# A nanobody against a DUF3211 protein, substitution by substitution

The surface this nanobody covers is built from loops and helices, and combines a hydrophobic patch of valine and phenylalanines with positively charged arginine and lysine side chains. It belongs to a DUF3211 domain-containing protein from Sulfolobaceae.

Target sequence: MEITFSTQHNIQALAKILSDPIFTLYKILGAETVSVNGNEFDALISLGVTSLILHGTVYVGNNKVSYKFYSVGTQKGEGGVLEFDLFKEGEIRLIVEFEGRFASFIKFSLRRKIEKNIKRFDEEVRLERIKRKI

Starting nanobody: EVQLVESGGGVVQPGGSLRLSCAASGFTFSDSVLWWYRQAAGIERELIASILSDDMTEYVDSVKGRFTISRDNSENTMYLQMNSLRAEDTGLYYCAASEPDDDLDGNNYWGQGTLVTVSS

In silico complex, binder last:
């Protein structure tokens, strides 16, 4: 699934901030806990009465930040991608894919969390840029 | 006050059918995601079916093709039609609901459960 939204922040600032799992998973996915080891992460996300436990890796490309992950404690091959396409100035294209049991519910729930959280996106990025002096 | 009340459980022979109901009150039912869980003795509660606010349904493999989840928003009621019942379907069946998300795992509700026993 795909969510497109506007931003006033430049691509360089966005790439730096969105590639930090602490910012992105807490502020965009509404994770309850996030831990980071290098470019790997673990996250706990509540989706209604169920939980999604993720282990994954962050990849930074040309005007693109990708989070590739799998579900922990589920069948092999369950997981997905969270990808920020920053190619067009002033716009972010966010791609969310998930495969596994109840994938439609998981994508629906993640979409609702993301859509709510991006209402404050520019303000949260502004505060993070001040903190990082960028 | 939010309530979810299951009904329709009982004793049935293998191959039989039951229809469970979950009557809801005190929240915005039509916008909610709804679920059925079951719990057999000595086992953790298992998610078996979900229905989204747009009526998209999903099932675990063990019940797919035998069970059908549905909702009636005009009556604030969710159903589980259980066909071709097996002994391993015996357990306590719970309905659950989640209201539209407002940032966090806010408003989640559970019923008390209704017992289904499949035995000869």
């Amino acid at each position: 699934m795909e969510i497109t939204f506007s931003t006033q922040h430049n691509i360089q600032a966005l790439a730096k901030i969105l590639s930090d799992p602490i910012f992105t998973l807490y502020k965009i996915l509404g994770a309850e806990t996030v831990s980071v080891n290098g470019n790997e992460f673990d996250a706990l996300i509540s989706l209604g009465v169920t939980s999604l436990i993720l282990h994954g890796t962050v990849y930074v490309g040309n005007n693109k930040v990708s989070y590739k992950f799998y579900s922990v404690g589920t069948q092999k091959g369950e997981g997905g991608v969270l990808e920020f396409d920053l190619f067009k100035e002033g716009e972010i294209r966010l791609i969310v894919e998930f495969e596994g049991r109840f994938a439609s519910f998981i994508k629906f729930s993640l979409r609702r969390k993301i859509e709510k959280n991006i209402k404050r996106f520019d303000e949260e990025v502004r505060l993070e840029r001040i903190k990082r002096k960028i | 006050e939010v309530q979810l009340v299951e009904s329709g459980g009982g004793v049935v022979q293998p191959g039989g059918s039951l229809r469970l109901s979950c009557a809801a009150s005190g929240f915005t039912f039509s916008d909610s995601v709804l679920w059925w869980y079951r719990q057999a003795a000595g086992i953790e509660r298992e998610l078996i079916a979900s229905i989204l606010s747009d009526d998209m349904t999903e099932y675990v493999d063990s019940v797919k093709g035998r069970f059908t989840i549905s909702r009636d928003n005009s009556e604030n009621t969710m159903y589980l039609q259980m066909n071709s019942l097996r002994a391993e379907d015996t357990g306590l069946y719970y309905c659950a609901a989640s209201e539209p998300d407002d940032d966090l795992d806010g408003n989640n509700y559970w019923g008390q459960g209704t017992l289904v026993t499949v035995s000869s």

All structures and changes in binding described here are computed, not measured. Residues are numbered sequentially along each chain, without an antibody numbering scheme.

At the start, the binder's Trp35, Tyr37, Ala96, Asn108 and Trp110 surround target Val49. Its Leu47, Ser50 and Val60 lie against target Phe102, and its Val33, Trp35 and Leu52 meet target Phe105. Binder Glu58 hydrogen-bonds to the target backbone nearby. Each design is made from the running best, initially this nanobody, and compared with it.

## Tyrosine in place of Leu52

With tyrosine in place of Leu52 in CDR2, predicted affinity falls sharply. The leucine rests against target Phe105 and Phe108, whereas the variant cannot be placed reliably. A larger, more rigid ring may not fit beside those phenylalanines. Leucine stays.

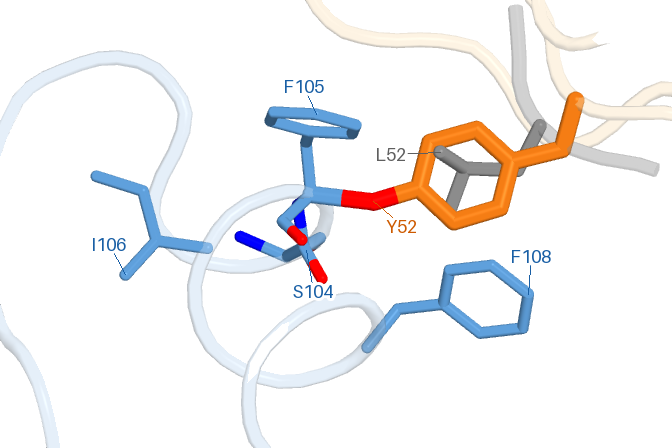
Tyrosine (orange) in place of Leu52 (gray), with target residues including Phe105 and Phe108 in blue. Dashes in these pictures mark polar contacts in a single prediction; the description keeps to bonds found in a majority of the models.

## Aspartate in place of Ser53

Aspartate in place of Ser53 leaves predicted affinity about the same. Either side chain at this CDR2 position only grazes target Phe108, so the added charge probably has little to act on. The substitution is not kept.

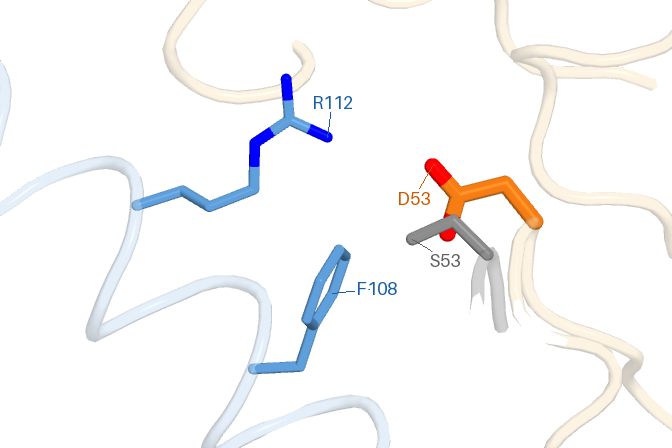
Aspartate in place of Ser53, with target Phe108 and Arg112.

## Substituting Tyr35, Ser52, Asp58 and Tyr108

Tyrosine in place of Trp35, serine in place of Leu52, aspartate in place of Glu58 and tyrosine in place of Asn108 give a poorer predicted binder. The original residues span all three CDRs and touch target Gly48, Val49, Phe102 through Phe105, and Phe108. No dependable pose emerges, and the loss cannot be assigned to any one substitution. The running best stands.

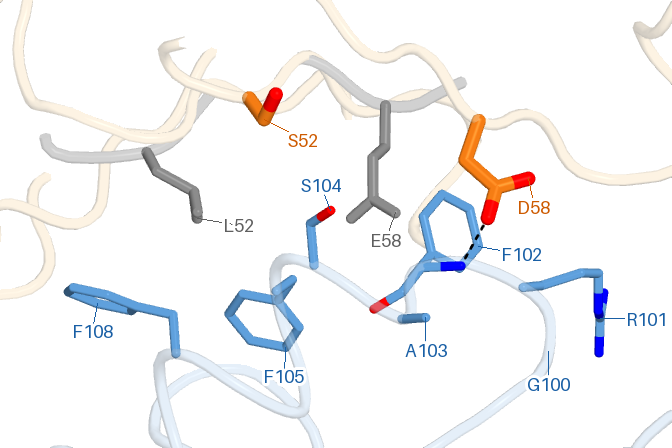
Aspartate in place of Glu58 and serine in place of Leu52, with target Phe102, Ser104, Phe105 and Phe108.

## Tyrosine in place of Glu58

The design with tyrosine in place of Glu58 ranks far lower. This CDR2 glutamate lies against target Phe102 and Ser104 and hydrogen-bonds to the backbone of Ala103, Ser104 and Phe105. The variant's pose is uncertain, but a carboxylate can accept hydrogen bonds from neighbouring backbone NH groups in a way that a bulky phenol probably cannot. Glutamate is retained.

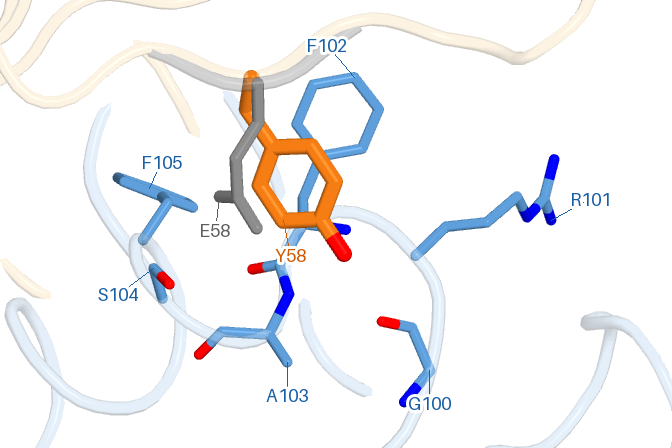
Tyrosine in place of Glu58, laid onto the earlier pose beside target Phe102 through Phe105.

## Threonine in place of Met56

Predicted affinity increases with threonine in place of Met56 in CDR2. Both residues only brush target Ser104. Elsewhere, binder Pro100 settles against target Arg112, while binder Asp103 loses its packing against target Lys116. These contacts do not clearly explain the gain. The design becomes the running best.

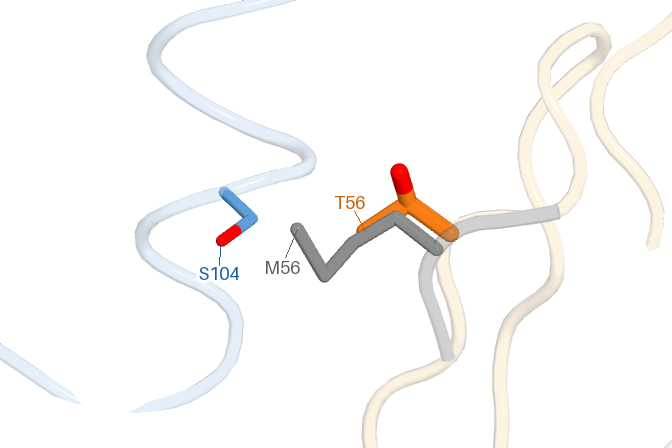
Threonine in place of Met56, with target Ser104.

## Substituting Leu33, Gln58, Trp59 and Glu103

Leucine in place of Val33, glutamine in place of Glu58, tryptophan in place of Tyr59 and glutamate in place of Asp103 make a much poorer predicted binder. Beforehand, Val33 in CDR1 contacts target Phe105 and Phe108, and Glu58 bonds to the target backbone and Ser104. Binder Tyr59 and Asp103 make only marginal contact.

The variant has no trustworthy pose. Losing the carboxylate at position 58 is a plausible cause, though it is not tested separately. None of these substitutions is kept.

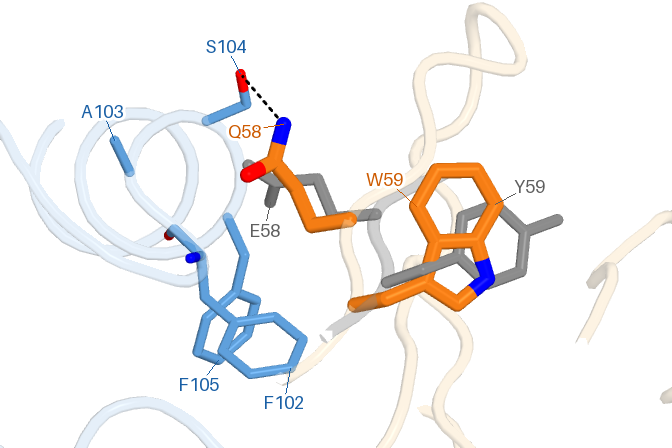
Glutamine in place of Glu58 and tryptophan in place of Tyr59, with target Phe102 through Phe105.

## Asparagine in place of Ser50

With asparagine in place of Ser50 in CDR2, the modelled interface improves. Both side chains sit against target Phe102, and binder Ala96 loses its close contact with target Val49. The larger amide may fill the space beside the ring better, although no new contact confirms this. Asn50 is carried forward alongside Thr56.

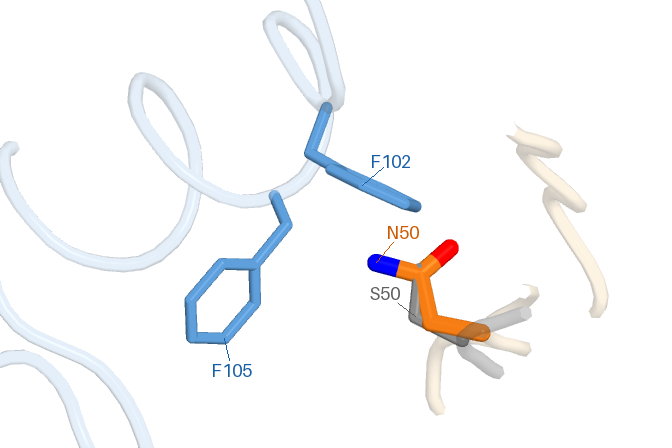
Asparagine in place of Ser50, with target Phe102 and Phe105.

## Substituting Tyr35, Asp58 and Leu108

With tyrosine in place of Trp35, aspartate in place of Glu58 and leucine in place of Asn108, predicted affinity decreases greatly. Position 35 keeps target Phe105 but loses Val49, the shorter aspartate misses the backbone of target Ala103, and leucine gives up the hydrogen bond to target Gly48.

The pose shifts, and binder Ser98 and Trp110 also lose their hold on target Val49. New contacts, including a salt bridge from binder Asp103 to target Arg112, apparently cannot compensate. The running best is unchanged.

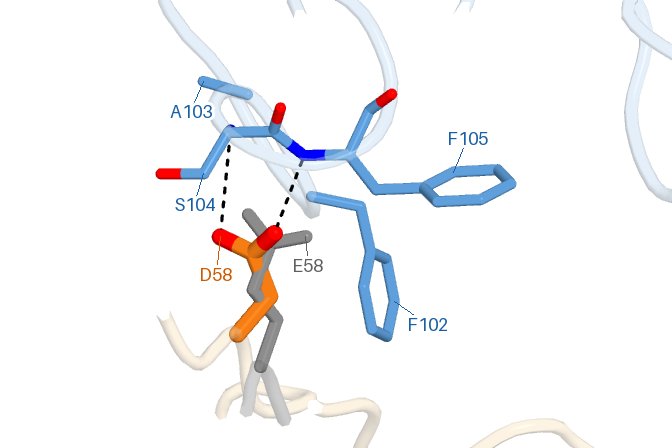
Aspartate in place of Glu58, with target Phe102 through Phe105.

## Lysine in place of Leu104

Lysine in place of Leu104 in CDR3 ranks about level with the running best. The leucine skims target Lys113, while the lysine makes a backbone hydrogen bond to target Lys116. Any benefit may be offset by bringing positive charge to an already positive surface. Leucine remains.

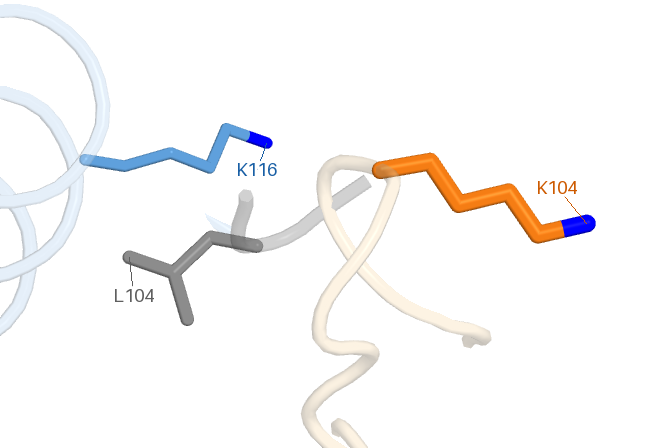
Lysine in place of Leu104 near target Lys116, with the old binder laid onto the new pose.

## Substituting Asp98, Thr102 and Leu108

With aspartate in place of Ser98, threonine in place of Asp102 and leucine in place of Asn108, all in CDR3, predicted affinity rises. Positions 98 and 108 lose their hydrogen bonds to the backbone of target Val49 and Gly48, respectively, although leucine still nestles against both residues. Position 102 trades a faint contact with target Lys116 for one with Arg112. The contacts offer no clear reason for the gain. All three substitutions enter the running best.

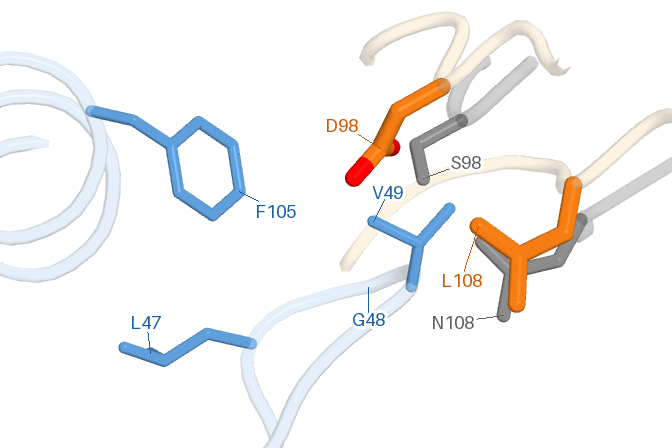
Leucine in place of Asn108 and aspartate in place of Ser98, with target Leu47, Gly48, Val49 and Phe105.

## Substituting Trp96, Asp102, Gly104 and Asn108

Tryptophan in place of Ala96, aspartate in place of Thr102, glycine in place of Leu104 and asparagine in place of Leu108 produce a better predicted binder. Where alanine scarcely reaches target Val49, tryptophan packs against it. The other three CDR3 residues, two of them restored from the start, touch the target lightly at most.

Elsewhere, binder Arg45 hydrogen-bonds to the backbone of target Val49, binder Leu47 meets target Thr50, and binder Asp98 forms a salt bridge with target Arg112. Binder Asn50, Leu52 and Trp110 lose their packing against target Phe102, Phe108 and Val49, respectively. Covering the valine with an indole ring may help, but the credit belongs to the whole set, which is carried forward.

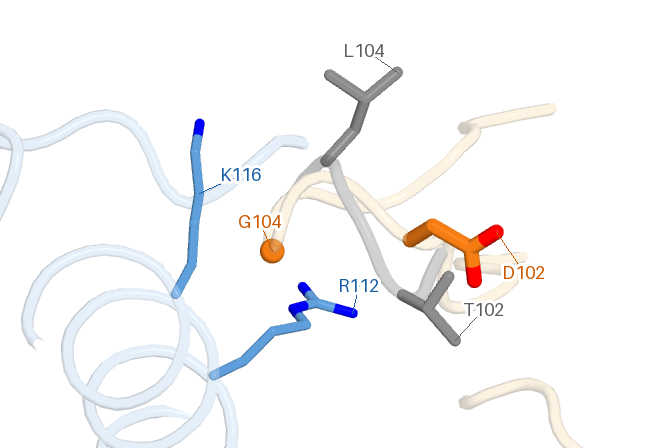
Glycine in place of Leu104 and aspartate in place of Thr102, with target Arg112 and Lys116 and the old binder laid onto the new pose.

## Threonine in place of Asp103

Threonine in place of Asp103 makes little difference to predicted affinity. A backbone hydrogen bond from this CDR3 position to target Lys116 gives way to a glancing contact, suggesting that the bond contributes little. Aspartate stays.

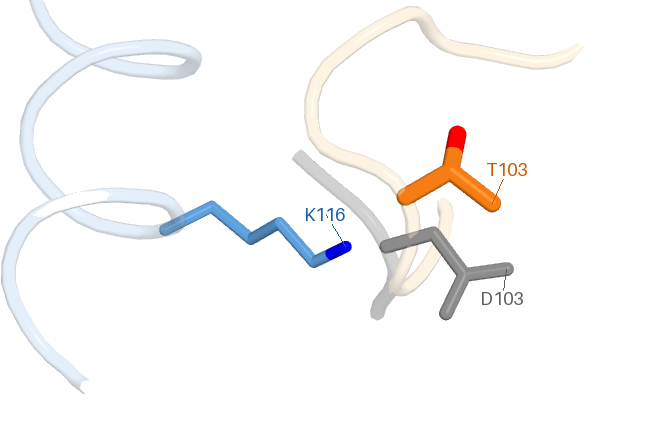
Threonine in place of Asp103, with target Lys116.

## Substituting Glu35, Tyr96 and Leu104

A design with glutamate in place of Trp35, tyrosine in place of Trp96 and leucine in place of Gly104 ranks far lower. Both tryptophans contact target Val49 in the running best, and Trp35 also meets target Phe102 and Phe105. The variant finds no convincing pose. A charge amid these hydrophobic groups is a likely cost, though the other substitutions may contribute. All three are dropped.

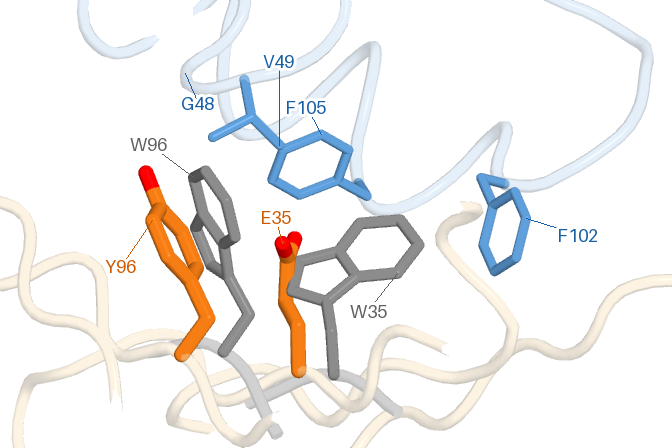
Glutamate in place of Trp35 and tyrosine in place of Trp96, with target Val49, Phe102 and Phe105.

## Tyrosine in place of Trp35

With tyrosine in place of Trp35 alone, the modelled interface deteriorates severely. The smaller ring in CDR1 keeps target Val49 and Phe105 but loses Phe102. Binder Arg45 loses its hydrogen bond to target Val49, and binder Leu47 its packing against target Val49 and Thr50. Contacts gained by binder Asn50, Leu52 and Pro100 do not make up the difference, so an aromatic ring as such seems insufficient here. Tryptophan is retained.

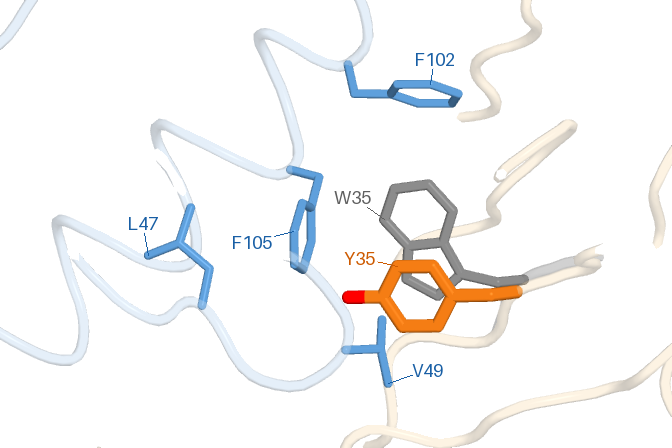
Tyrosine in place of Trp35, with target Leu47, Val49, Phe102 and Phe105.

## Arginine in place of Trp35

Predicted affinity falls steeply with arginine in place of Trp35. Tryptophan bridges target Val49, Phe102 and Phe105, whereas the variant cannot be positioned with confidence. Arginine is long, but its charge and flexibility probably make it a poor substitute for a broad, largely nonpolar ring. The running best stands.

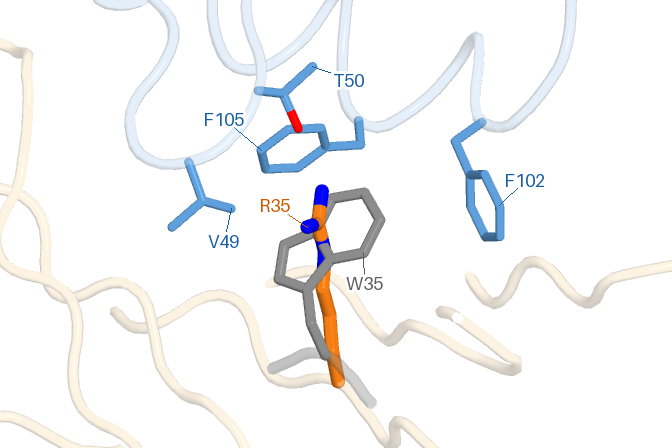
Arginine in place of Trp35, with target Val49, Thr50, Phe102 and Phe105.

## What this target wants from a binder

The best design overall: EVQLVESGGGVVQPGGSLRLSCAASGFTFSDSVLWWYRQAAGIERELIANILSDDTTEYVDSVKGRFTISRDNSENTMYLQMNSLRAEDTGLYYCWADEPDDDGDGNNYWGQGTLVTVSS

It carries Asn50, Thr56, Trp96, Asp98 and Gly104, ranks far higher than the start, and has a confidently predicted interface.

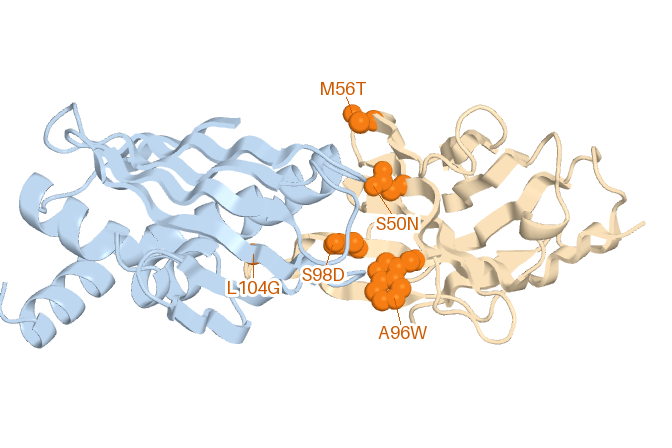
The final complex, with the target pale blue, the binder pale orange and side chains that differ from the start as orange spheres.

The predictions favor hydrophobic cover for the target's valine and phenylalanines, centred on tryptophan at binder position 35. Binder Val33, Leu47, Leu52, Val60 and Trp96 provide the surrounding packing. They also favor glutamate at binder position 58, whose reach and charge appear to suit the target backbone from Ala103 to Phe105. In the best design, binder Arg45 holds the backbone of target Val49.

In CDR2, Asn50 and Thr56 each raise predicted affinity, for reasons the contacts leave open. In CDR3, Asp98 and Asp105 pair with target Arg112 and Lys113, although neither salt bridge is tested alone. Binder positions 53, 103 and 104 tolerate the single substitutions tried.

The predictions argue against a smaller ring or a charge at binder position 35, and against tyrosine at 52 or 58. Shortening or neutralizing Glu58 also looks unfavorable, though that evidence comes only from designs with several substitutions.